# Side-chain choices in a minibinder for a DinB-like protein

The target is a DinB-like domain-containing protein from Rhodonellum.

Target sequence: MSSNQPESFSPLLIQHILGGNAFVKIEEILSKIKFKELGLKFSGLPYSFWQVFEHMRIAQKDILEFSTSSNYKELSWPEEYWPTNDLPDSPEHWINTQKDFFDDREKFNAFLLNNTKSLLHPFPYGTGQTLFREALLILEHNAYHTGQLMIILRMLEAES

Starting design: MKKLKKEWVEEVIEAFKKALDNIKEELRNEFGEEDEEVKEIIKAIERDEKEIVEEFKKMLENQ

Predicted structure:
């Protein structure tokens, strides 16, 4: 009975996507950034905090939609994966961006739990992608950009 | 103008490597290291790790 091993792996992937093991949770980073600092750029980091976080949200949503819908519409790289402005339009836009990121993370994690038996099965509408590889992509991409956000926070703290 | 500190980048690289090491170890423990799909997944993780570590290192070079 070899089919039960993948079932236990979804909770492990979810734990890593939520963070807090090797990387600090994104929630902790968000609690430290101030609205007025979202658009600042630093040497060695050509992105503002807003640009990096919005990029994370867009990429996560893109992966979620591919993983959950055969009607997935591909985004244009790089233009549709990055915001055009250094700042959100308003404080409300910033609040909604954060809400959308966490709502989509919750949806993806729920999808992982509901599809543990097919984690390693290629999507019928893909070109070899599996839900496991999509979860890995979210995890790796979020860890990379969380690292960038940590560095931005340290730059901001050093300037004060 | 303040520059990125090498130690900040190194700390982030180390945390990233540790996260991927944990996943690889958990894969080996849960499924066994002889499983061919586990071997292929671990190889993919290691390729991704090398690429991402290089991207972090480029941040220091580009300042």

The 63-residue binder lays two helices against a largely helical surface. Helix 1 runs from the target's Arg154 and Met155, past Phe23 and His16, to Phe9. Helix 2 returns along the target's Phe132, Leu136, Glu140 and Tyr144.

All structures and changes in binding described here come from a computer model's assessment of predicted interfaces, not from measurements. Substitutions are always in the binder, and each mutant is compared with its parent, the best design up to that point.

## Mutant 1

What does E30S, late in helix 1, do to binding?

Prediction: The mutant is expected to bind about as well as the parent, which stays. Glu30 hydrogen-bonds to the target's Ser8 and rests against Phe9, whereas the shorter serine only grazes target Gln5. The glutamate's contacts therefore seem dispensable.

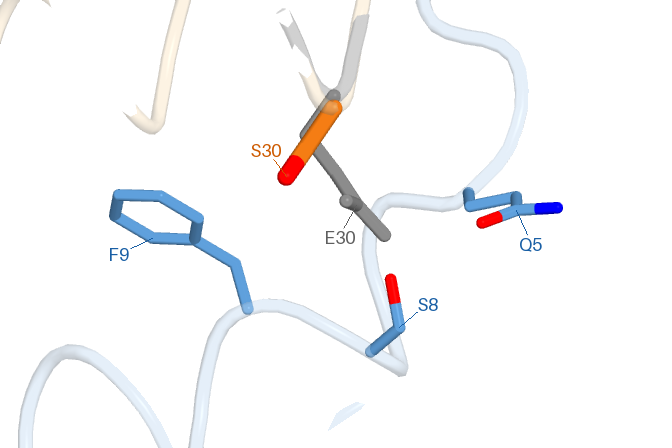
E30S beside target Gln5, Ser8 and Phe9, with the old side chain gray, the new one orange and target residues blue. Only one of the repeated predictions is pictured each time, with dashes for its possible hydrogen bonds; the discussion ignores those that don't recur across predictions.

## Mutant 2

How does M59Y, near the end of helix 2, fare?

Prediction: A weaker binder is expected, so Met59 stays. Tyrosine keeps methionine's contacts with the target's Leu45 and Ile151 and adds hydrogen bonds to Tyr144 and Gln148. A flexible, nonpolar chain may suit this spot better than a rigid ring, whose new bonds must compete with water.

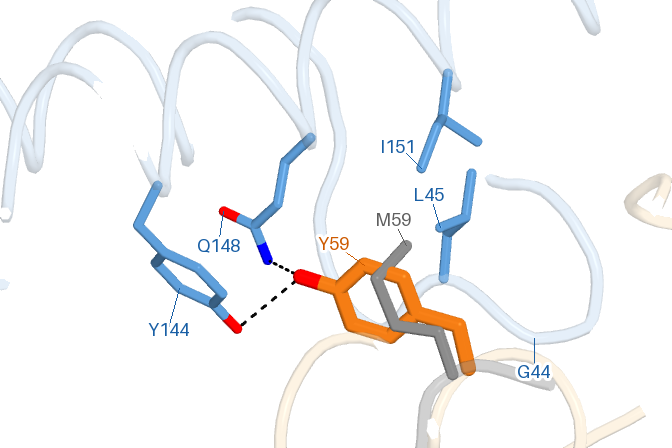
M59Y with target Leu45, Tyr144, Gln148 and Ile151.

## Mutant 3

What follows from F31W, at the end of helix 1?

Prediction: This mutant is expected to be a stronger binder and becomes the parent. Phenylalanine lies against the target's Gln5, Pro6 and Phe9; tryptophan keeps Phe9 and reaches Asn4 and Leu120. The larger ring probably bridges the target's N-terminal stretch and its Leu120 loop more effectively.

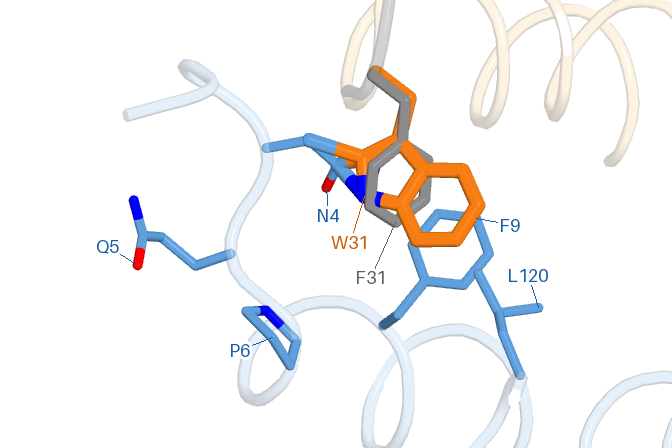
F31W among target Asn4, Gln5, Pro6, Phe9 and Leu120.

## Mutant 4

What is the effect of E30M in helix 1?

Prediction: It is expected to give a weaker binder and is dropped. Both glutamate and methionine touch the target's Phe9, and binder Val12 gains contact with target Phe23, so the contacts do not explain the decline. Since serine is tolerated, this position may prefer a polar residue.

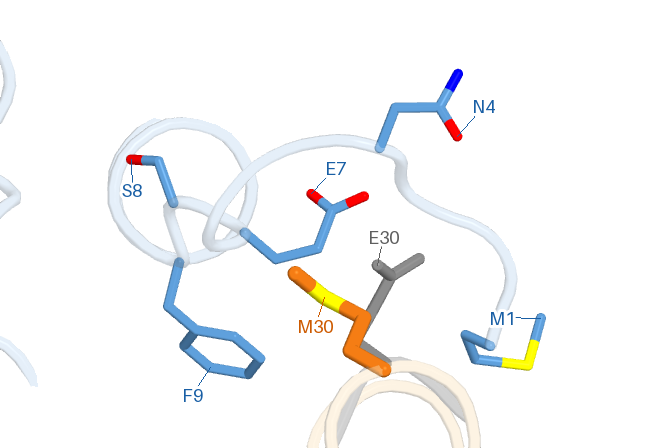
E30M near target Ser8 and Phe9.

## Mutant 5

How does E37D, early in helix 2, compare?

Prediction: The model expects a stronger binder, and Asp37 is carried forward. Glutamate only brushes the target's Leu120, while aspartate settles against it, perhaps because the shorter chain fits more neatly at the same charge. Binder Val12 also gains target Phe23, but it does so in mutant 4 without benefit.

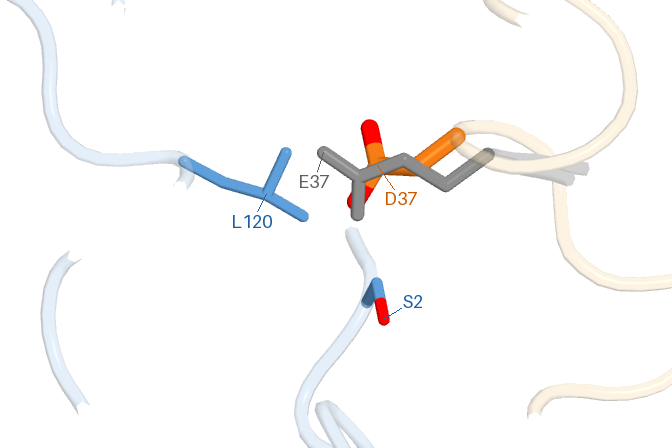
E37D beside target Ser2 and Leu120.

## Mutant 6

What happens with W31L+F56V, one substitution in each helix?

Prediction: The pair is expected to make a much weaker binder and is discarded. In the parent's model, Trp31 hydrogen-bonds to the backbone of target Asn4 and touches Gln5, Pro6, Phe9, Leu120 and Phe132, while Phe56 covers target Tyr144 and Gly147. The mutant cannot be placed reliably on the target. Shrinking both aromatics plausibly removes support at both ends, though their shares cannot be separated.

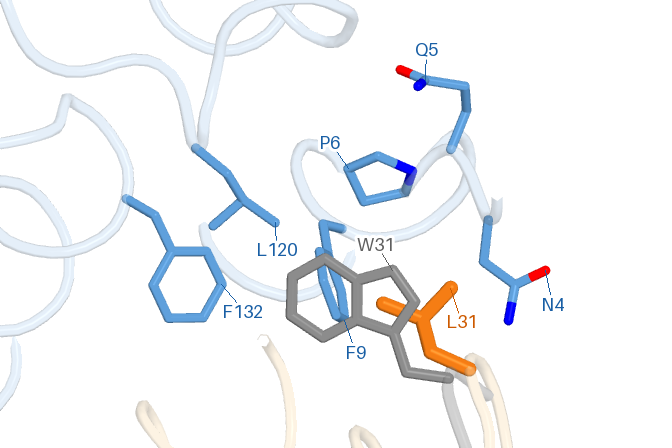
W31L with target Asn4, Gln5, Pro6, Phe9, Leu120 and Phe132.

## Mutant 7

Where does A19N+E55R, in helices 1 and 2, leave the design?

Prediction: Expected binding is essentially unchanged, and the parent stands. Ala19 skims the target's His16 and Ala22, while asparagine hydrogen-bonds to His16. Arg55 leans on target Tyr144 just as glutamate does, suggesting that a long side chain matters more there than its charge.

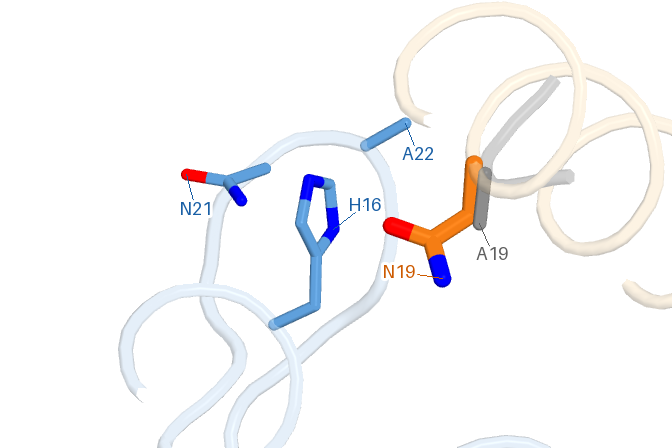
A19N near target His16, Asn21 and Ala22.

## Mutant 8

What comes of W31V+I45Y, again spanning both helices?

Prediction: A far weaker binder is expected, and neither substitution is kept. Of tryptophan's broad patch, valine retains only target Phe9, and binder Asp37 loses target Leu120. Tyr45 keeps isoleucine's contact with target Leu136, hydrogen-bonds to its backbone and reaches Glu140. Binder Phe16, Leu20 and Ile41 also gain contacts. Losing the tryptophan is a likely cause, but the bulky tyrosine may contribute.

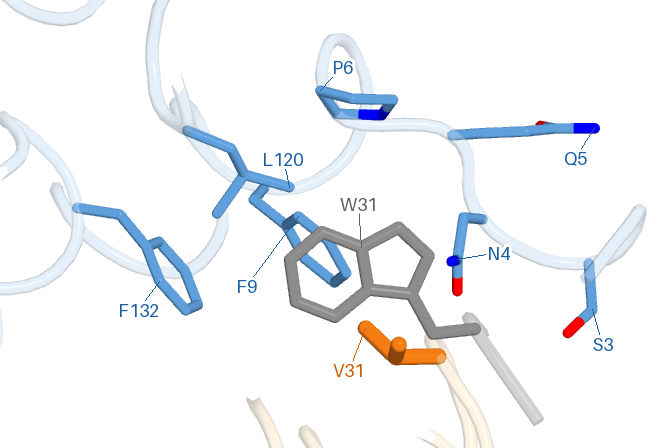
W31V with target Asn4, Gln5, Pro6, Phe9, Leu120 and Phe132.

## Mutant 9

What does L27F do in helix 1?

Prediction: The mutant is expected to be a much weaker binder, so Leu27 remains. Either side chain touches the target's Phe9 and Phe132, yet binder Trp31 loses target Gln5, Asp37 loses Leu120 and the distant Lys2 loses Glu159. The ring may be too bulky here, nudging the binder out of position.

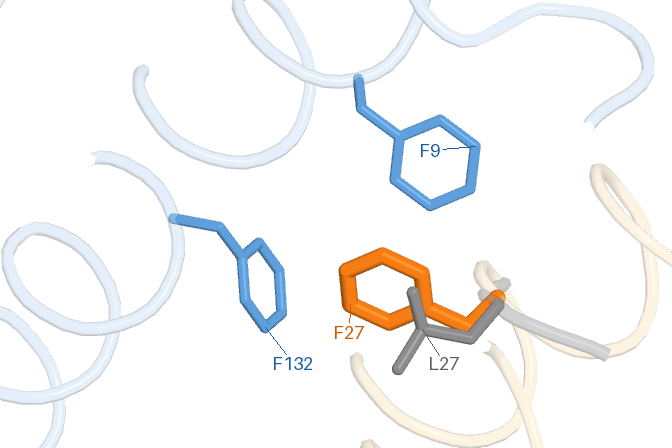
L27F against target Phe9 and Phe132.

## Mutant 10

How does K2V+L4I, in the N-terminal loop, perform?

Prediction: Together these are expected to yield a stronger binder, which becomes the parent. Lys2 contacts the target's Glu159, whereas valine also meets Met155 and Ala158. Ile4 keeps leucine's contacts with target Gly44, Leu45 and Met155 and adds Ile151, while binder Val12 gains target Met150. Compact branched side chains appear to suit this largely nonpolar patch, though neither substitution can be credited alone.

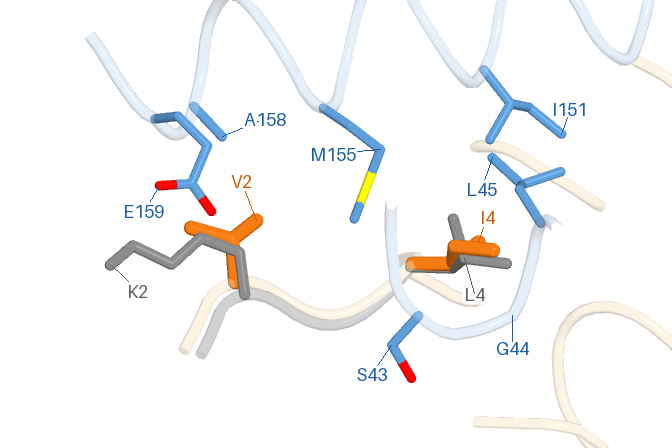
K2V+L4I with target Gly44, Leu45, Ile151, Met155, Ala158 and Glu159.

## Mutant 11

What results from K3V+D48N, in the N-terminal loop and helix 2?

Prediction: This is expected to be a far weaker binder and is set aside. Position 3 hardly reaches the target's Met155 as either residue. Asp48 forms a salt bridge with target Arg133 while sitting near the like-charged Glu140. Asparagine replaces that repulsion with a hydrogen bond to Glu140 but forfeits the bridge. That loss may dominate, although K3V could also matter.

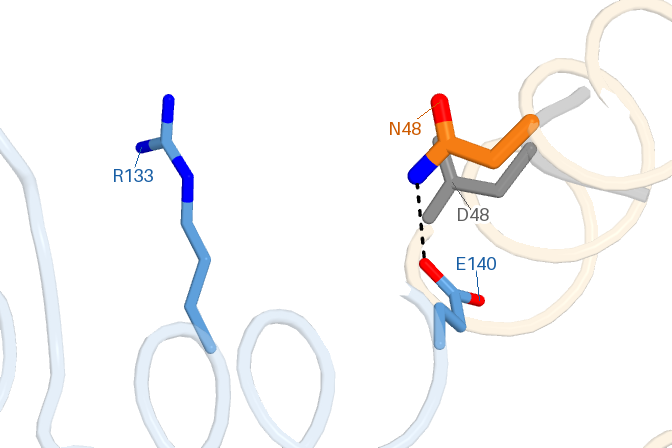
D48N with target Arg133 and Glu140.

## Mutant 12

How does helix 1 respond to L27F+W31F?

Prediction: The expectation is a much weaker binder, leaving the parent in place. Phe27 loses leucine's contact with target Phe132, and Phe31 keeps only target Phe9, giving up the Asn4 hydrogen bond and the surrounding patch. Binder Val12 and Glu26 also lose packing. The smaller ring at 31 evidently does not make up for the larger side chain at 27.

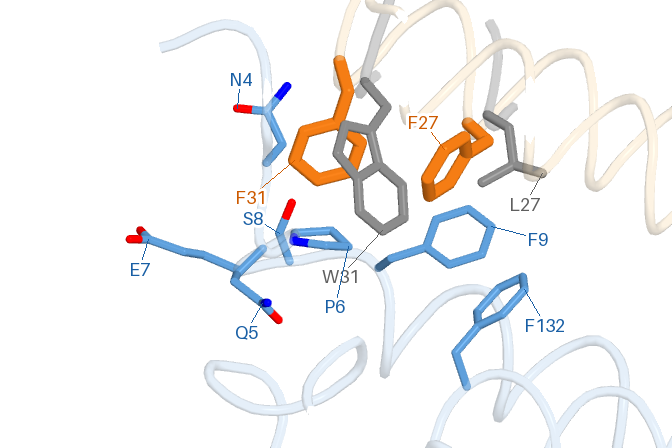
L27F+W31F near target Asn4, Gln5, Pro6, Phe9 and Phe132.

## Mutant 13

What is the outcome of I23M+E26A, both in helix 1?

Prediction: Little change in binding is expected, and the parent is retained. Met23 keeps isoleucine's contact with target His16 but trades Leu139 for Leu13. Ala26 touches target Leu12, giving up glutamate's contact with Phe9 and hydrogen bond to His16. That bond seems nonessential, unless methionine compensates for it.

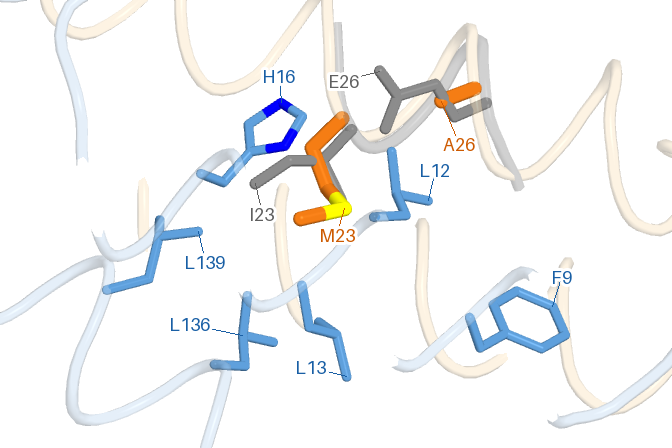
I23M+E26A with target Phe9, Leu12, Leu13, His16 and Leu139.

## Mutant 14

What about I23L+I41V, in helices 1 and 2?

Prediction: The mutant is expected to be on a par with the parent and is not adopted. Leu23 still meets the target's His16 and Leu139, and Val41 still meets Phe132, amid mixed gains and losses elsewhere. Both sites appear to accept similar aliphatic side chains.

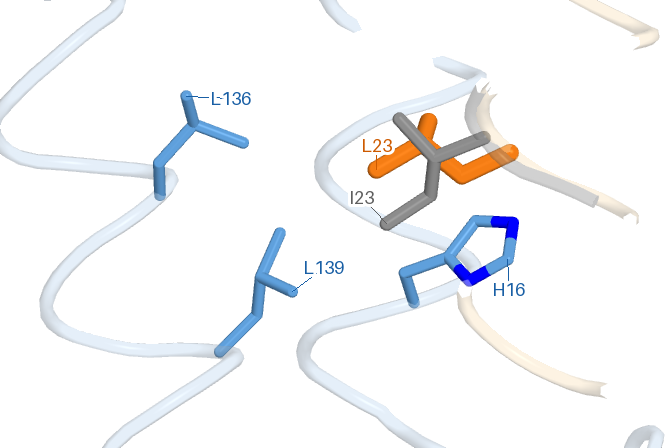
I23L beside target His16, Leu136 and Leu139.

## Mutant 15

How does L27F fare in the parent that now carries Val2 and Ile4?

Prediction: It is expected to produce a weaker binder, so leucine stays. The ring adds target Leu120 to Phe9 and Phe132, and binder Trp8 gains target Ile151. However, binder Val12, Glu26 and Trp31 lose packing against target Met150, His16 and Asn4, respectively. As in mutant 9, the extra bulk may disturb the wider fit.

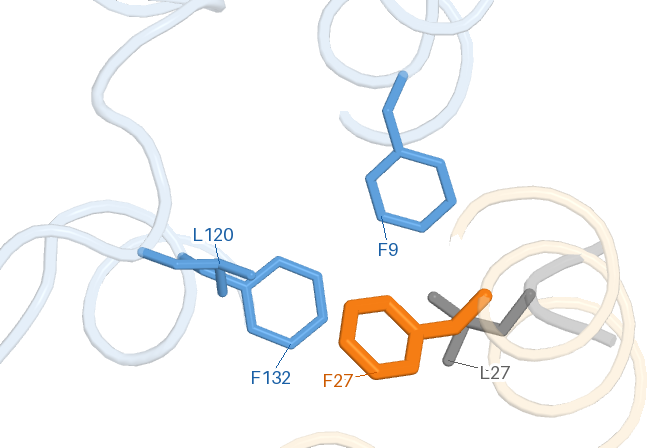
L27F with target Phe9, Leu120 and Phe132.

## Mutant 16

What does D35L do in the loop between the helices?

Prediction: A much weaker binder is expected, and Asp35 is kept. Aspartate lightly touches the target's Ser3 and Asn4, and leucine just skims Asn4. Binder Glu30 loses target Phe9, and Trp31 loses Gln5. Aspartate often stabilizes turns and helix starts, so it may help position those neighbors.

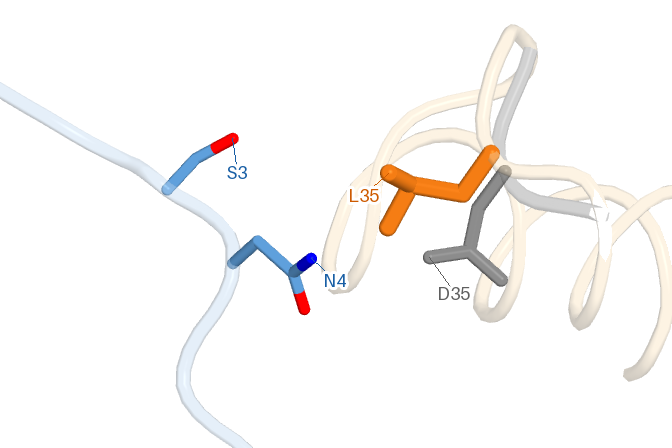
D35L near target Ser3 and Asn4.

## Mutant 17

What effect does L20M have in the middle of helix 1?

Prediction: The model expects comparable binding, so the parent is unchanged. Leucine sits at the fringe of the target's Leu139 and Glu140, while methionine reaches Glu140 more fully. A nonpolar chain probably gains little from meeting a charged residue.

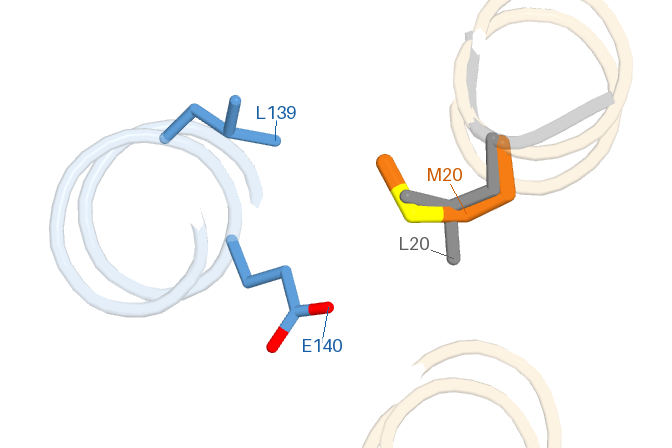
L20M beside target Leu139 and Glu140.

## What the predictions favor

The best design is mutant 10, which carries K2V+L4I+F31W+E37D and is expected to be a much stronger binder than the starting design.

Final design: MVKIKKEWVEEVIEAFKKALDNIKEELRNEWGEEDEDVKEIIKAIERDEKEIVEEFKKMLENQ

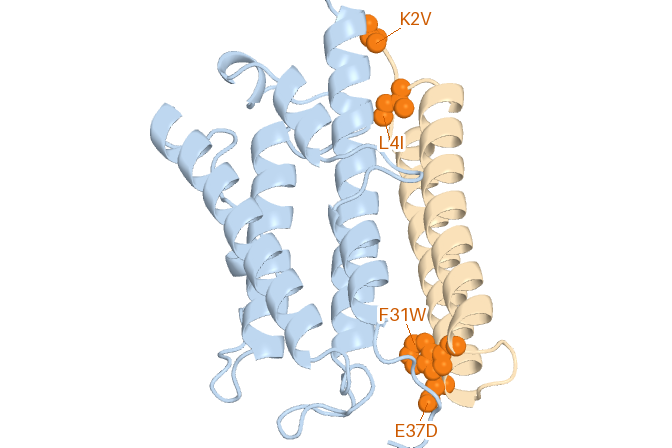
The final complex, with the target pale blue, the binder pale orange and side chains that differ from the start as orange spheres.

The predictions favor nonpolar support at both ends of the interface. At one end, binder position 31 wants tryptophan spanning the target's N-terminal stretch, Leu120 and Phe132, with leucine at 27 and a short aspartate at 37. At the other, branched residues at 2 and 4 and a flexible methionine at 59 suit the patch around target Leu45, Ile151 and Met155. Binder Trp8, Glu11, Val12 and Phe16 also line the interface, but their roles are untested.

Binder Asp35 is worth preserving, as are Asp48 opposite target Arg133 and Phe56 over target Tyr144, although those two are changed only in pairs. Positions 20, 23 and 41 appear to accept similar nonpolar residues, and 19, 26 and 55 seem tolerant.

The models argue against shrinking binder Trp31, placing rings at 27 or 59, and introducing hydrophobic residues at 30 or 35. An added hydrogen bond is not by itself a sign of stronger predicted binding.